The starting design was a 93-residue minibinder, largely helical with a long acidic loop, and it had no reliably predicted way of sitting on its target, a polyketide cyclase from Pseudomonadota. All structures and outcomes here come from prediction rather than measurement, so real binding may differ.

Target sequence: MKFKTILATTLLASLLAACSTTSKSQLEEANRKVAIGFYQDVFINKNIDAVSKYIGETYIQHNPSLPDGRDILIESLAQRFQQEPERSNQILRTAVEGDLVWLHALAKKNPQDRGRVLVDIYRIKDGKIVEHWDVIQAIPEKSANNNTMY

Starting binder: GETLQEKVDKFLALMKAHFGGKGKKRATIPELFAFVQKAPEFTPTEKKFFQRLVFRAFGPNGDDDDDDDEFDLDDIADLFREIVESDDLAALQ

Structure prediction before any mutation:
């Protein structure tokens, strides 16, 4: 009885610790998947109906050319895809730190466009994107080197 | 009631009065969005329509443009009238 009680208590404590602890690495990977999933479904596959799956009811926009809000984001993306039906986006690299996910990406308005390189930064809260920043640089015709900007 | 062109003319008059009252003949894309969002003269439905109009005019090019780029108010007006006159109005409404 005492030996079985000690073993059961030790096993239960181990299970509770494992169930109650989510590592920083596990949370970061979940956050990465949310941001990648959003980018894949919405920007790459142009599935506007998927926006609410990824974007929270609160959505703070830091790009000064775009307003705050999920509804405005949906409307602006719908207009962009209507105007640029051959638009393509490609995720190049990702990084994650805590609740922030960084996507390095290439966007082209059409196949003939040289494009632009972006870093999109998303804050994830409770599995939803709630905040966005970006840095955008157009690819020039000429470069001082023989490397791509990506 | 009010035709779409009459609604757009009202918007453009208010836009020009707003920026002209500040001594400006030009506006940036952020300033245009701020004007639409904050103007008390517009209903929520009108604000949504005009936000779409600003985005239709400048949204795809906004990724490439400097946020400090300024556009002449008369050129903005001409562009908005051109968009409204196109057969693609269903996407704006």
């Amino acid at each position: 009885m005492k030996f079985k009680t000690i073993l059961a208590t030790t096993l239960l404590a181990s299970l509770l610790a494992a169930c109650s602890t989510t590592s920083k690495s596990q949370l970061e990977e979940a956050n990465r998947k949310v941001a990648i999933g959003f980018y894949q479904d919405v920007f790459i596959n142009k599935n506007i109906d998927a926006v609410s799956k990824y974007i929270g009811e609160t959505y703070i926009q830091h790009n000064p050319s775009l307003p705050d809000g999920r509804d405005i984001l949906i409307e602006s993306l719908a207009q962009r895809f209507q105007q640029e039906p051959e638009r393509s986006n490609q995720i190049l690299r990702t990084a994650v730190e805590g609740d922030l996910v960084w996507l390095h990406a290439l966007a082209k308005k059409n196949p003939q466009d040289r494009g632009r390189v972006l870093v999109d930064i998303y804050r994830i809260k409770d599995g939803k994107i709630v905040e966005h920043w970006d840095v955008i640089q157009a690819i020039p015709e000429k470069s001082a080197n023989n490397n791509t900007m990506y | 009631g009010e035709t779409l062109q009459e609604k757009v003319d009202k918007f453009l008059a208010l836009m020009k009065a707003h920026f002209g009252g500040k001594g400006k003949k030009r506006a940036t894309i952020p300033e245009l969005f701020a004007f639409v969002q904050k103007a008390p003269e517009f209903t929520p439905t009108e604000k949504k329509f005009f936000q779409r109009l600003v985005f239709r005019a400048f949204g795809p090019n906004g990724d490439d443009d400097d946020d400090d780029d300024e556009f002449d108010l008369d050129d903005i007006a001409d562009l908005f009238r051109e968009i409204v006159e196109s057969d693609d109005l269903a996407a704006l409404q």

The first design put lysine in place of Asn61, in the binder's acidic loop, and was predicted to bind about as well as the start. Neither version settled into a dependable pose, and the replacement was dropped.

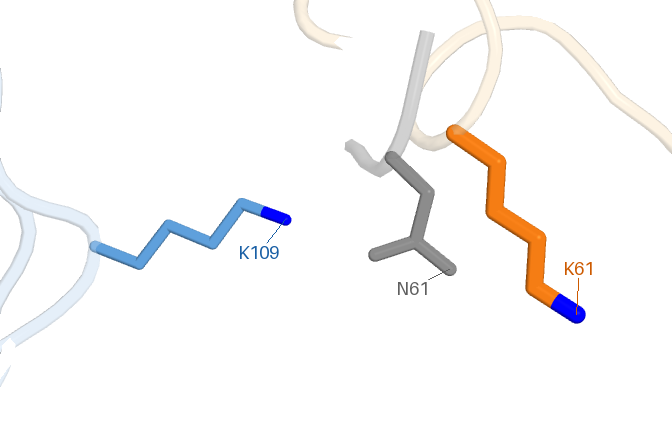
Lysine in place of Asn61 near target Lys109, with the old side chain gray, the new one orange and the target blue. In every panel, a dashed line is a polar contact in that particular model; only those that persist from model to model count as bonds in the text.

The predicted effect of isoleucine in place of Phe55, in helix 3, was stronger binding. A definite pose appeared, with Ile55 against the target's helical residues Ile72, Glu75 and Ser76, and its backbone hydrogen-bonded to target Gln79. The smaller, branched side chain presumably fitted that surface better than an aromatic ring. This became the current lead.

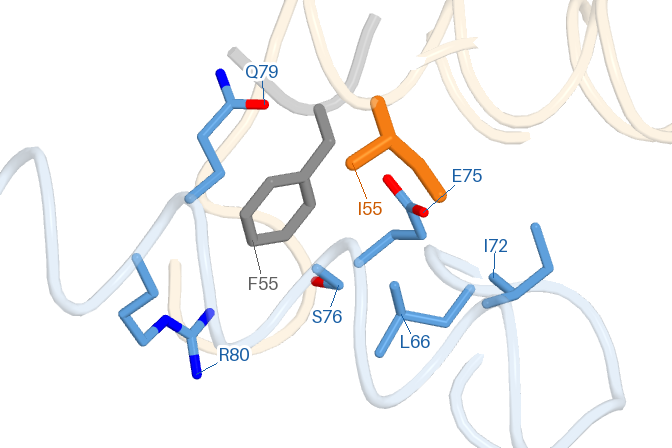
Isoleucine in place of Phe55, with target Ile72, Glu75, Ser76 and Gln79.

With tryptophan in place of Pro30, isoleucine in place of Phe33 and glutamine in place of Asp63, the computed binding outlook was strongly negative. The pose became uncertain again. In the current lead, Pro30 and Phe33 of helix 2 had rested on the target loop at Pro64, Ser65 and Pro67, while Asp63 formed a salt bridge with target Arg87. Reshaping the packing or removing the charge could each have been responsible, and all three replacements were discarded.

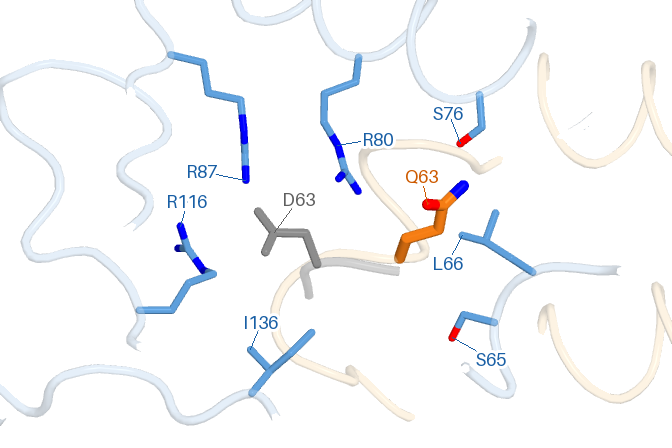
Glutamine in place of Asp63, laid onto the earlier design's pose, with target Arg80, Arg87 and Arg116.

One would have expected the next design, with glutamate in place of Asp64, to bind about as tightly as the current lead. The longer side chain kept the salt bridge to target Lys109 and packed against it, but also came near the like-charged target Glu84. Those effects may have cancelled, and the lead stayed as it was.

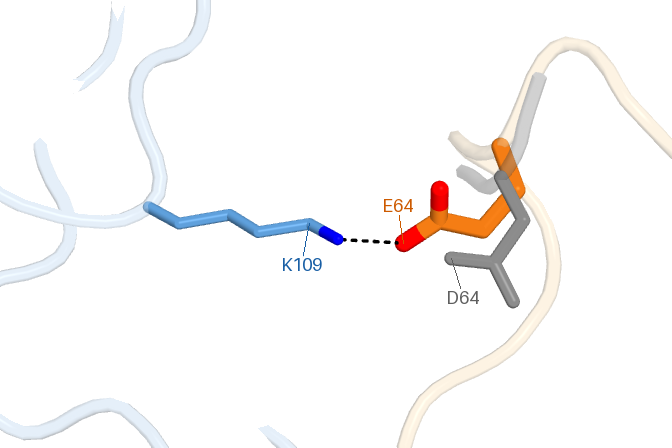
Glutamate in place of Asp64, with target Lys109.

Glutamate in place of Asp64 was then combined with leucine in place of Ile29 and arginine in place of Lys48, and predicted affinity rose. Lys48 had only grazed target Asp71, whereas Arg48 formed a salt bridge with it, hydrogen-bonded to the backbone of target Asp68 and lay against target Ile72. Glu64 now paired with target Arg116 as well as Lys109, and Leu29 brushed target Ser65 as isoleucine had. Arginine's broad, charged tip offered a plausible explanation, though it was never tested alone. All three were carried forward.

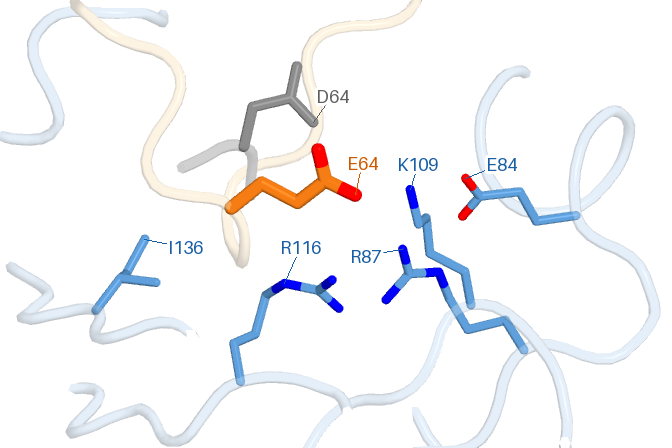
Glutamate in place of Asp64, with target Glu84, Lys109 and Arg116.

For leucine in place of Ala39, lysine in place of Arg52 and glycine in place of Pro60, the prediction pointed upward. Position 52 switched its salt bridge from target Glu75 to Asp71. Gly60 made a backbone hydrogen bond to target Arg80, which proline had only skimmed, perhaps because the loop could now bend more freely. Leu39 had no lasting contact, and binder Asp63 lost its bridge to target Arg87. The set became the current lead, with the credit undivided.

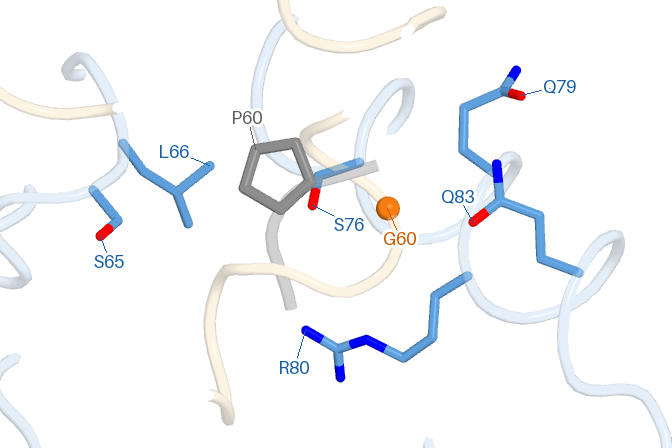
Glycine in place of Pro60, with target Leu66, Ser76 and Arg80.

Alanine in place of Gly21 and proline in place of Asp67 were predicted to make a better binder. The contacts did not explain it: position 21 stayed away from the target, and position 67 traded a hydrogen bond to target Ser65 for a light touch on that residue and Pro64. Alanine may have steadied helix 1, or proline may have stiffened the loop. Both were kept.

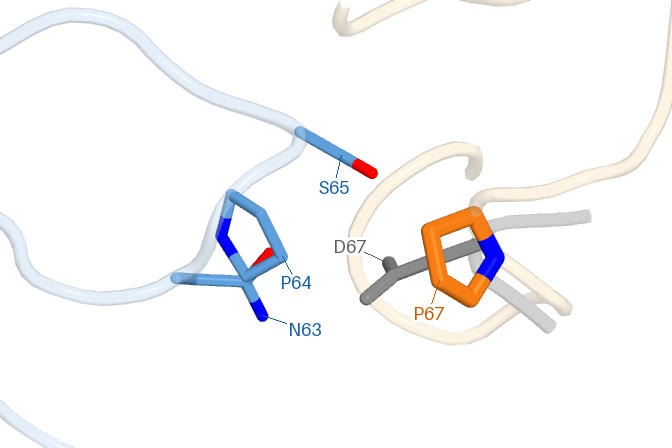
Proline in place of Asp67, with target Asn63, Pro64 and Ser65.

The predicted result of phenylalanine in place of Leu29 and glycine in place of Pro67 was much weaker binding. Phe29 pressed more fully on target Ser65, but Gly67 no longer reached target Pro64, and binder Asp65 lost its salt bridge to target Lys109. A looser loop or an ill-fitting ring might have been the cause. Neither was kept.

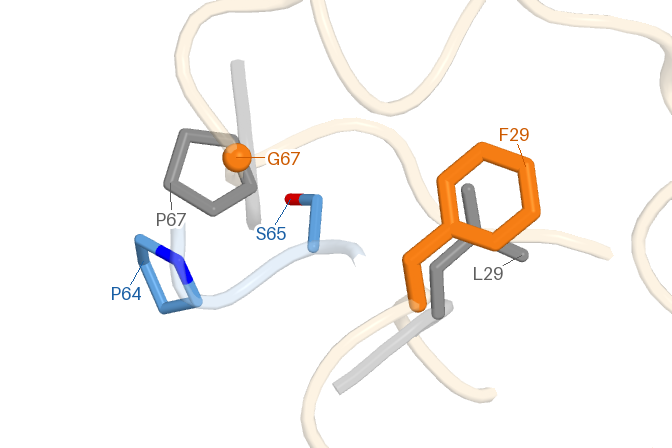
Phenylalanine in place of Leu29 and glycine in place of Pro67, with target Pro64 and Ser65.

Lysine in place of Gln51, serine in place of Asn61 and proline in place of Glu64 gave a negative outlook for modelled binding. Position 51 still lay on target Pro67, but Ser61 lost the hydrogen bond to target Glu84. Glu64, by then bridging target Arg80 and Arg87, gave way to a proline with only a backbone hydrogen bond to target Ser65. The binder's Asp63 and Asp65 picked up new salt bridges, apparently without making up the loss, and the design was set aside.

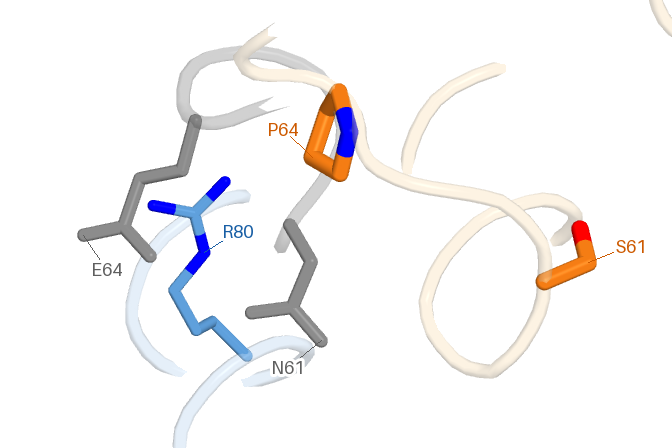
Proline in place of Glu64 and serine in place of Asn61, with target Arg80 and the old binder laid onto the new pose.

With alanine in place of Gly59, just past helix 3, one would have expected tighter binding. Glycine had hardly reached target Gln79 and Gln83, while the new methyl group settled against Gln79. Binder Arg56 also packed on target Glu75, and Asp63 bridged target Lys109 and Arg116, although hydrogen bonds from binder residues 60, 61 and 63 disappeared. Alanine probably filled a small gap and restrained the start of the loop. This became the current lead.

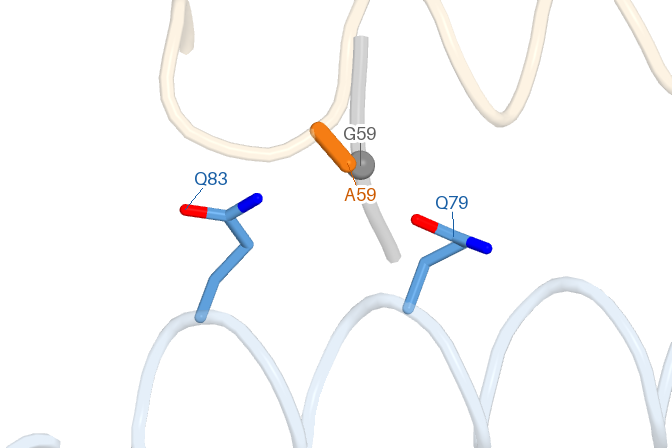
Alanine in place of Gly59, with target Gln79 and Gln83.

When the loop received valine in place of Gly62, predicted affinity fell. Glycine had made no lasting contact and valine only brushed target Ser65, but binder Asp65 lost its bridges to target Arg80 and Arg87. Glycine may have allowed a turn that aimed the acidic side chains at their partners, and it was retained.

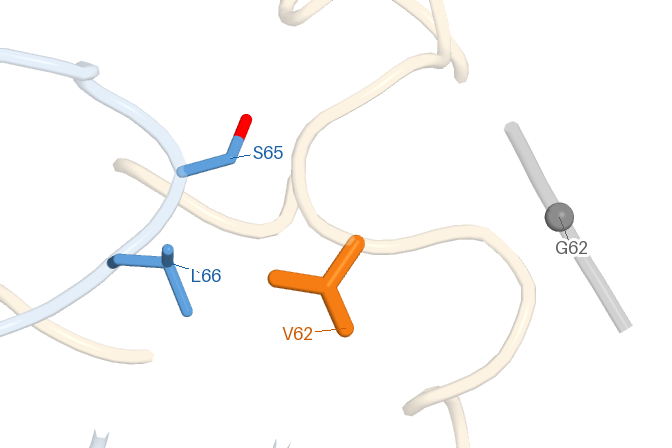
Valine in place of Gly62, with target Ser65 and Leu66 and the old binder laid onto the new pose.

For glutamine in place of Lys22, leucine in place of Ala59 and arginine in place of Asp88, predicted binding went sharply downward. Positions 22 and 88 stayed off the interface. Leu59 reached target Ser76 as well as Gln79, but binder Arg56 stopped packing on Gln79 and Asp65 lost its bridge to target Arg87. Leucine may have crowded a spot that suited alanine, though the distant replacements could also have mattered. None was kept.

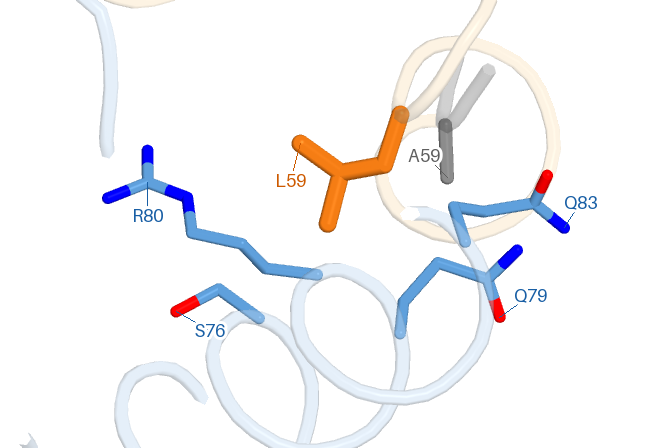
Leucine in place of Ala59, with target Ser76, Gln79, Arg80 and Gln83.

Histidine in place of Lys52 was predicted to leave a poorer binder than the current lead. It hydrogen-bonded to target Asp71 and Glu75 and added packing on Ile72, but gave up the salt bridge to Asp71. Histidine is mostly uncharged at neutral pH, which suggested that this acidic patch valued positive charge over extra contact. Lysine stayed.

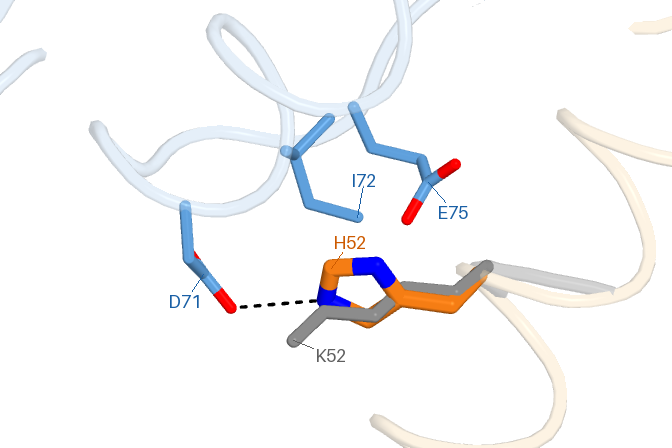
Histidine in place of Lys52, with target Asp71, Ile72 and Glu75.

Valine in place of Leu89, in helix 5, was predicted to make binding neither stronger nor weaker. Neither side chain engaged the target, and shifts in the loop, including a lost bridge from binder Asp63 to target Lys109, had little apparent net effect. The current lead was unchanged.

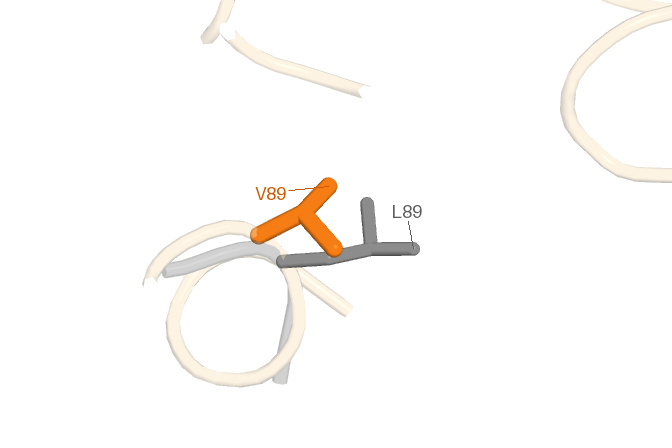
Valine in place of Leu89, with no target residue close enough to be drawn.

The computed binding outlook for leucine in place of Lys7, together with leucine in place of Ala59 and arginine in place of Asp88, was strongly negative. Positions 7 and 88 made no lasting contact. Leu59 spread across target Ser76, Gln79 and Arg80, and binder Asp65 again lost target Arg87. Two large predicted drops now shared Leu59 and Arg88, so crowding remained plausible but could not be separated from the charge reversal. This design was also dropped.

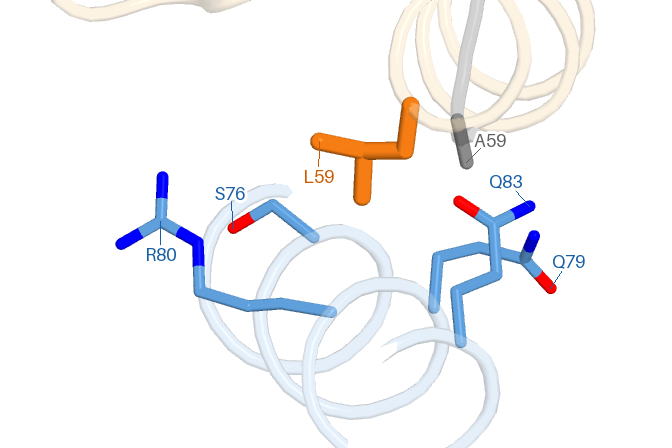
Leucine in place of Ala59, with target Ser76, Gln79 and Arg80.

The design with alanine in place of Lys38, proline in place of Asp63 and tyrosine in place of Asp69 was expected to bind more weakly than the current lead. Positions 38 and 69 were off the interface, but Pro63 gave up the bridges to target Lys109 and Arg116. Binder Asp65 also lost target Arg80 and Arg87, while Glu64 took up Arg87 and Arg116. The loop probably matched this basic patch less well, and the replacements were not kept.

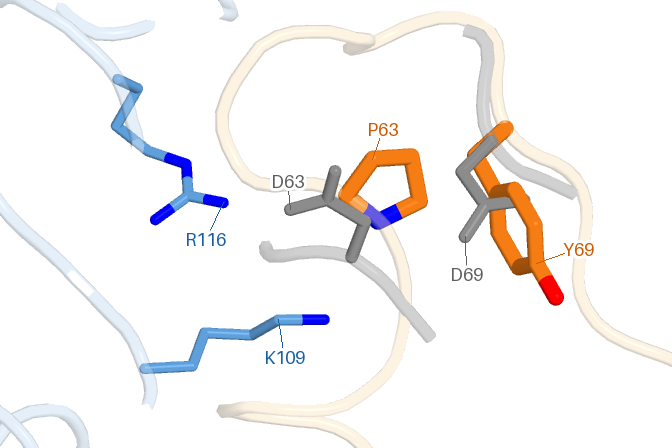
Proline in place of Asp63 and tyrosine in place of Asp69, with target Lys109 and Arg116.

The best design overall was the one that introduced Ala59, which also carried Ala21, Leu29, Leu39, Arg48, Lys52, Ile55, Gly60, Glu64 and Pro67. It was predicted to bind far better than the start, with a confidently modelled interface.

Final binder: GETLQEKVDKFLALMKAHFGAKGKKRATLPELFAFVQKLPEFTPTEKRFFQKLVIRAFAGNGDEDDPDDEFDLDDIADLFREIVESDDLAALQ

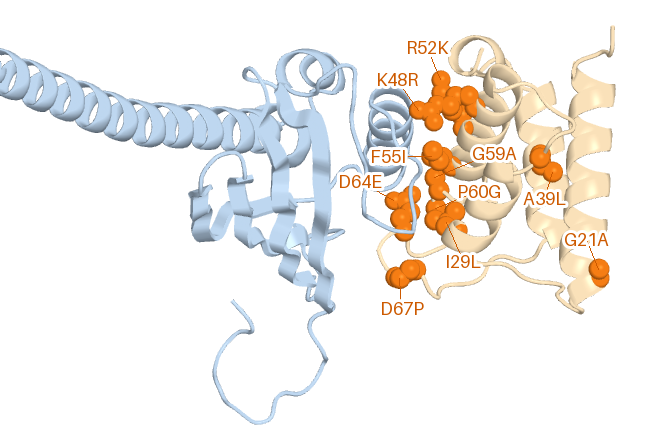
The whole final complex, with the target pale blue, the binder pale orange and side chains that differ from the start as orange spheres.

The predictions favored a binder that met three parts of this target. Along the target helix, they favored positive charge at binder positions 48, 52 and 56 facing Asp71 and Glu75, with a branched hydrophobic residue at 55 and a small one at 59. Ile55 and Ala59 had the clearest support, since each improved the prediction alone. Over the target loop from Pro64 to Pro67, the favored design packed Leu29, Pro30, Phe33 and Gln51. Against target Arg80, Arg87, Lys109 and Arg116, it presented the acidic run of Asp63, Glu64 and Asp65, in a loop with glycine at 62 and proline at 67.

The predictions argued against phenylalanine at 55, histidine at 52 and valine at 62. On weaker evidence from combined replacements, they also disfavored removing the charge at 63 or 64, loosening the loop at 67, adding bulk at 29, 30 or 59, and placing arginine at 88.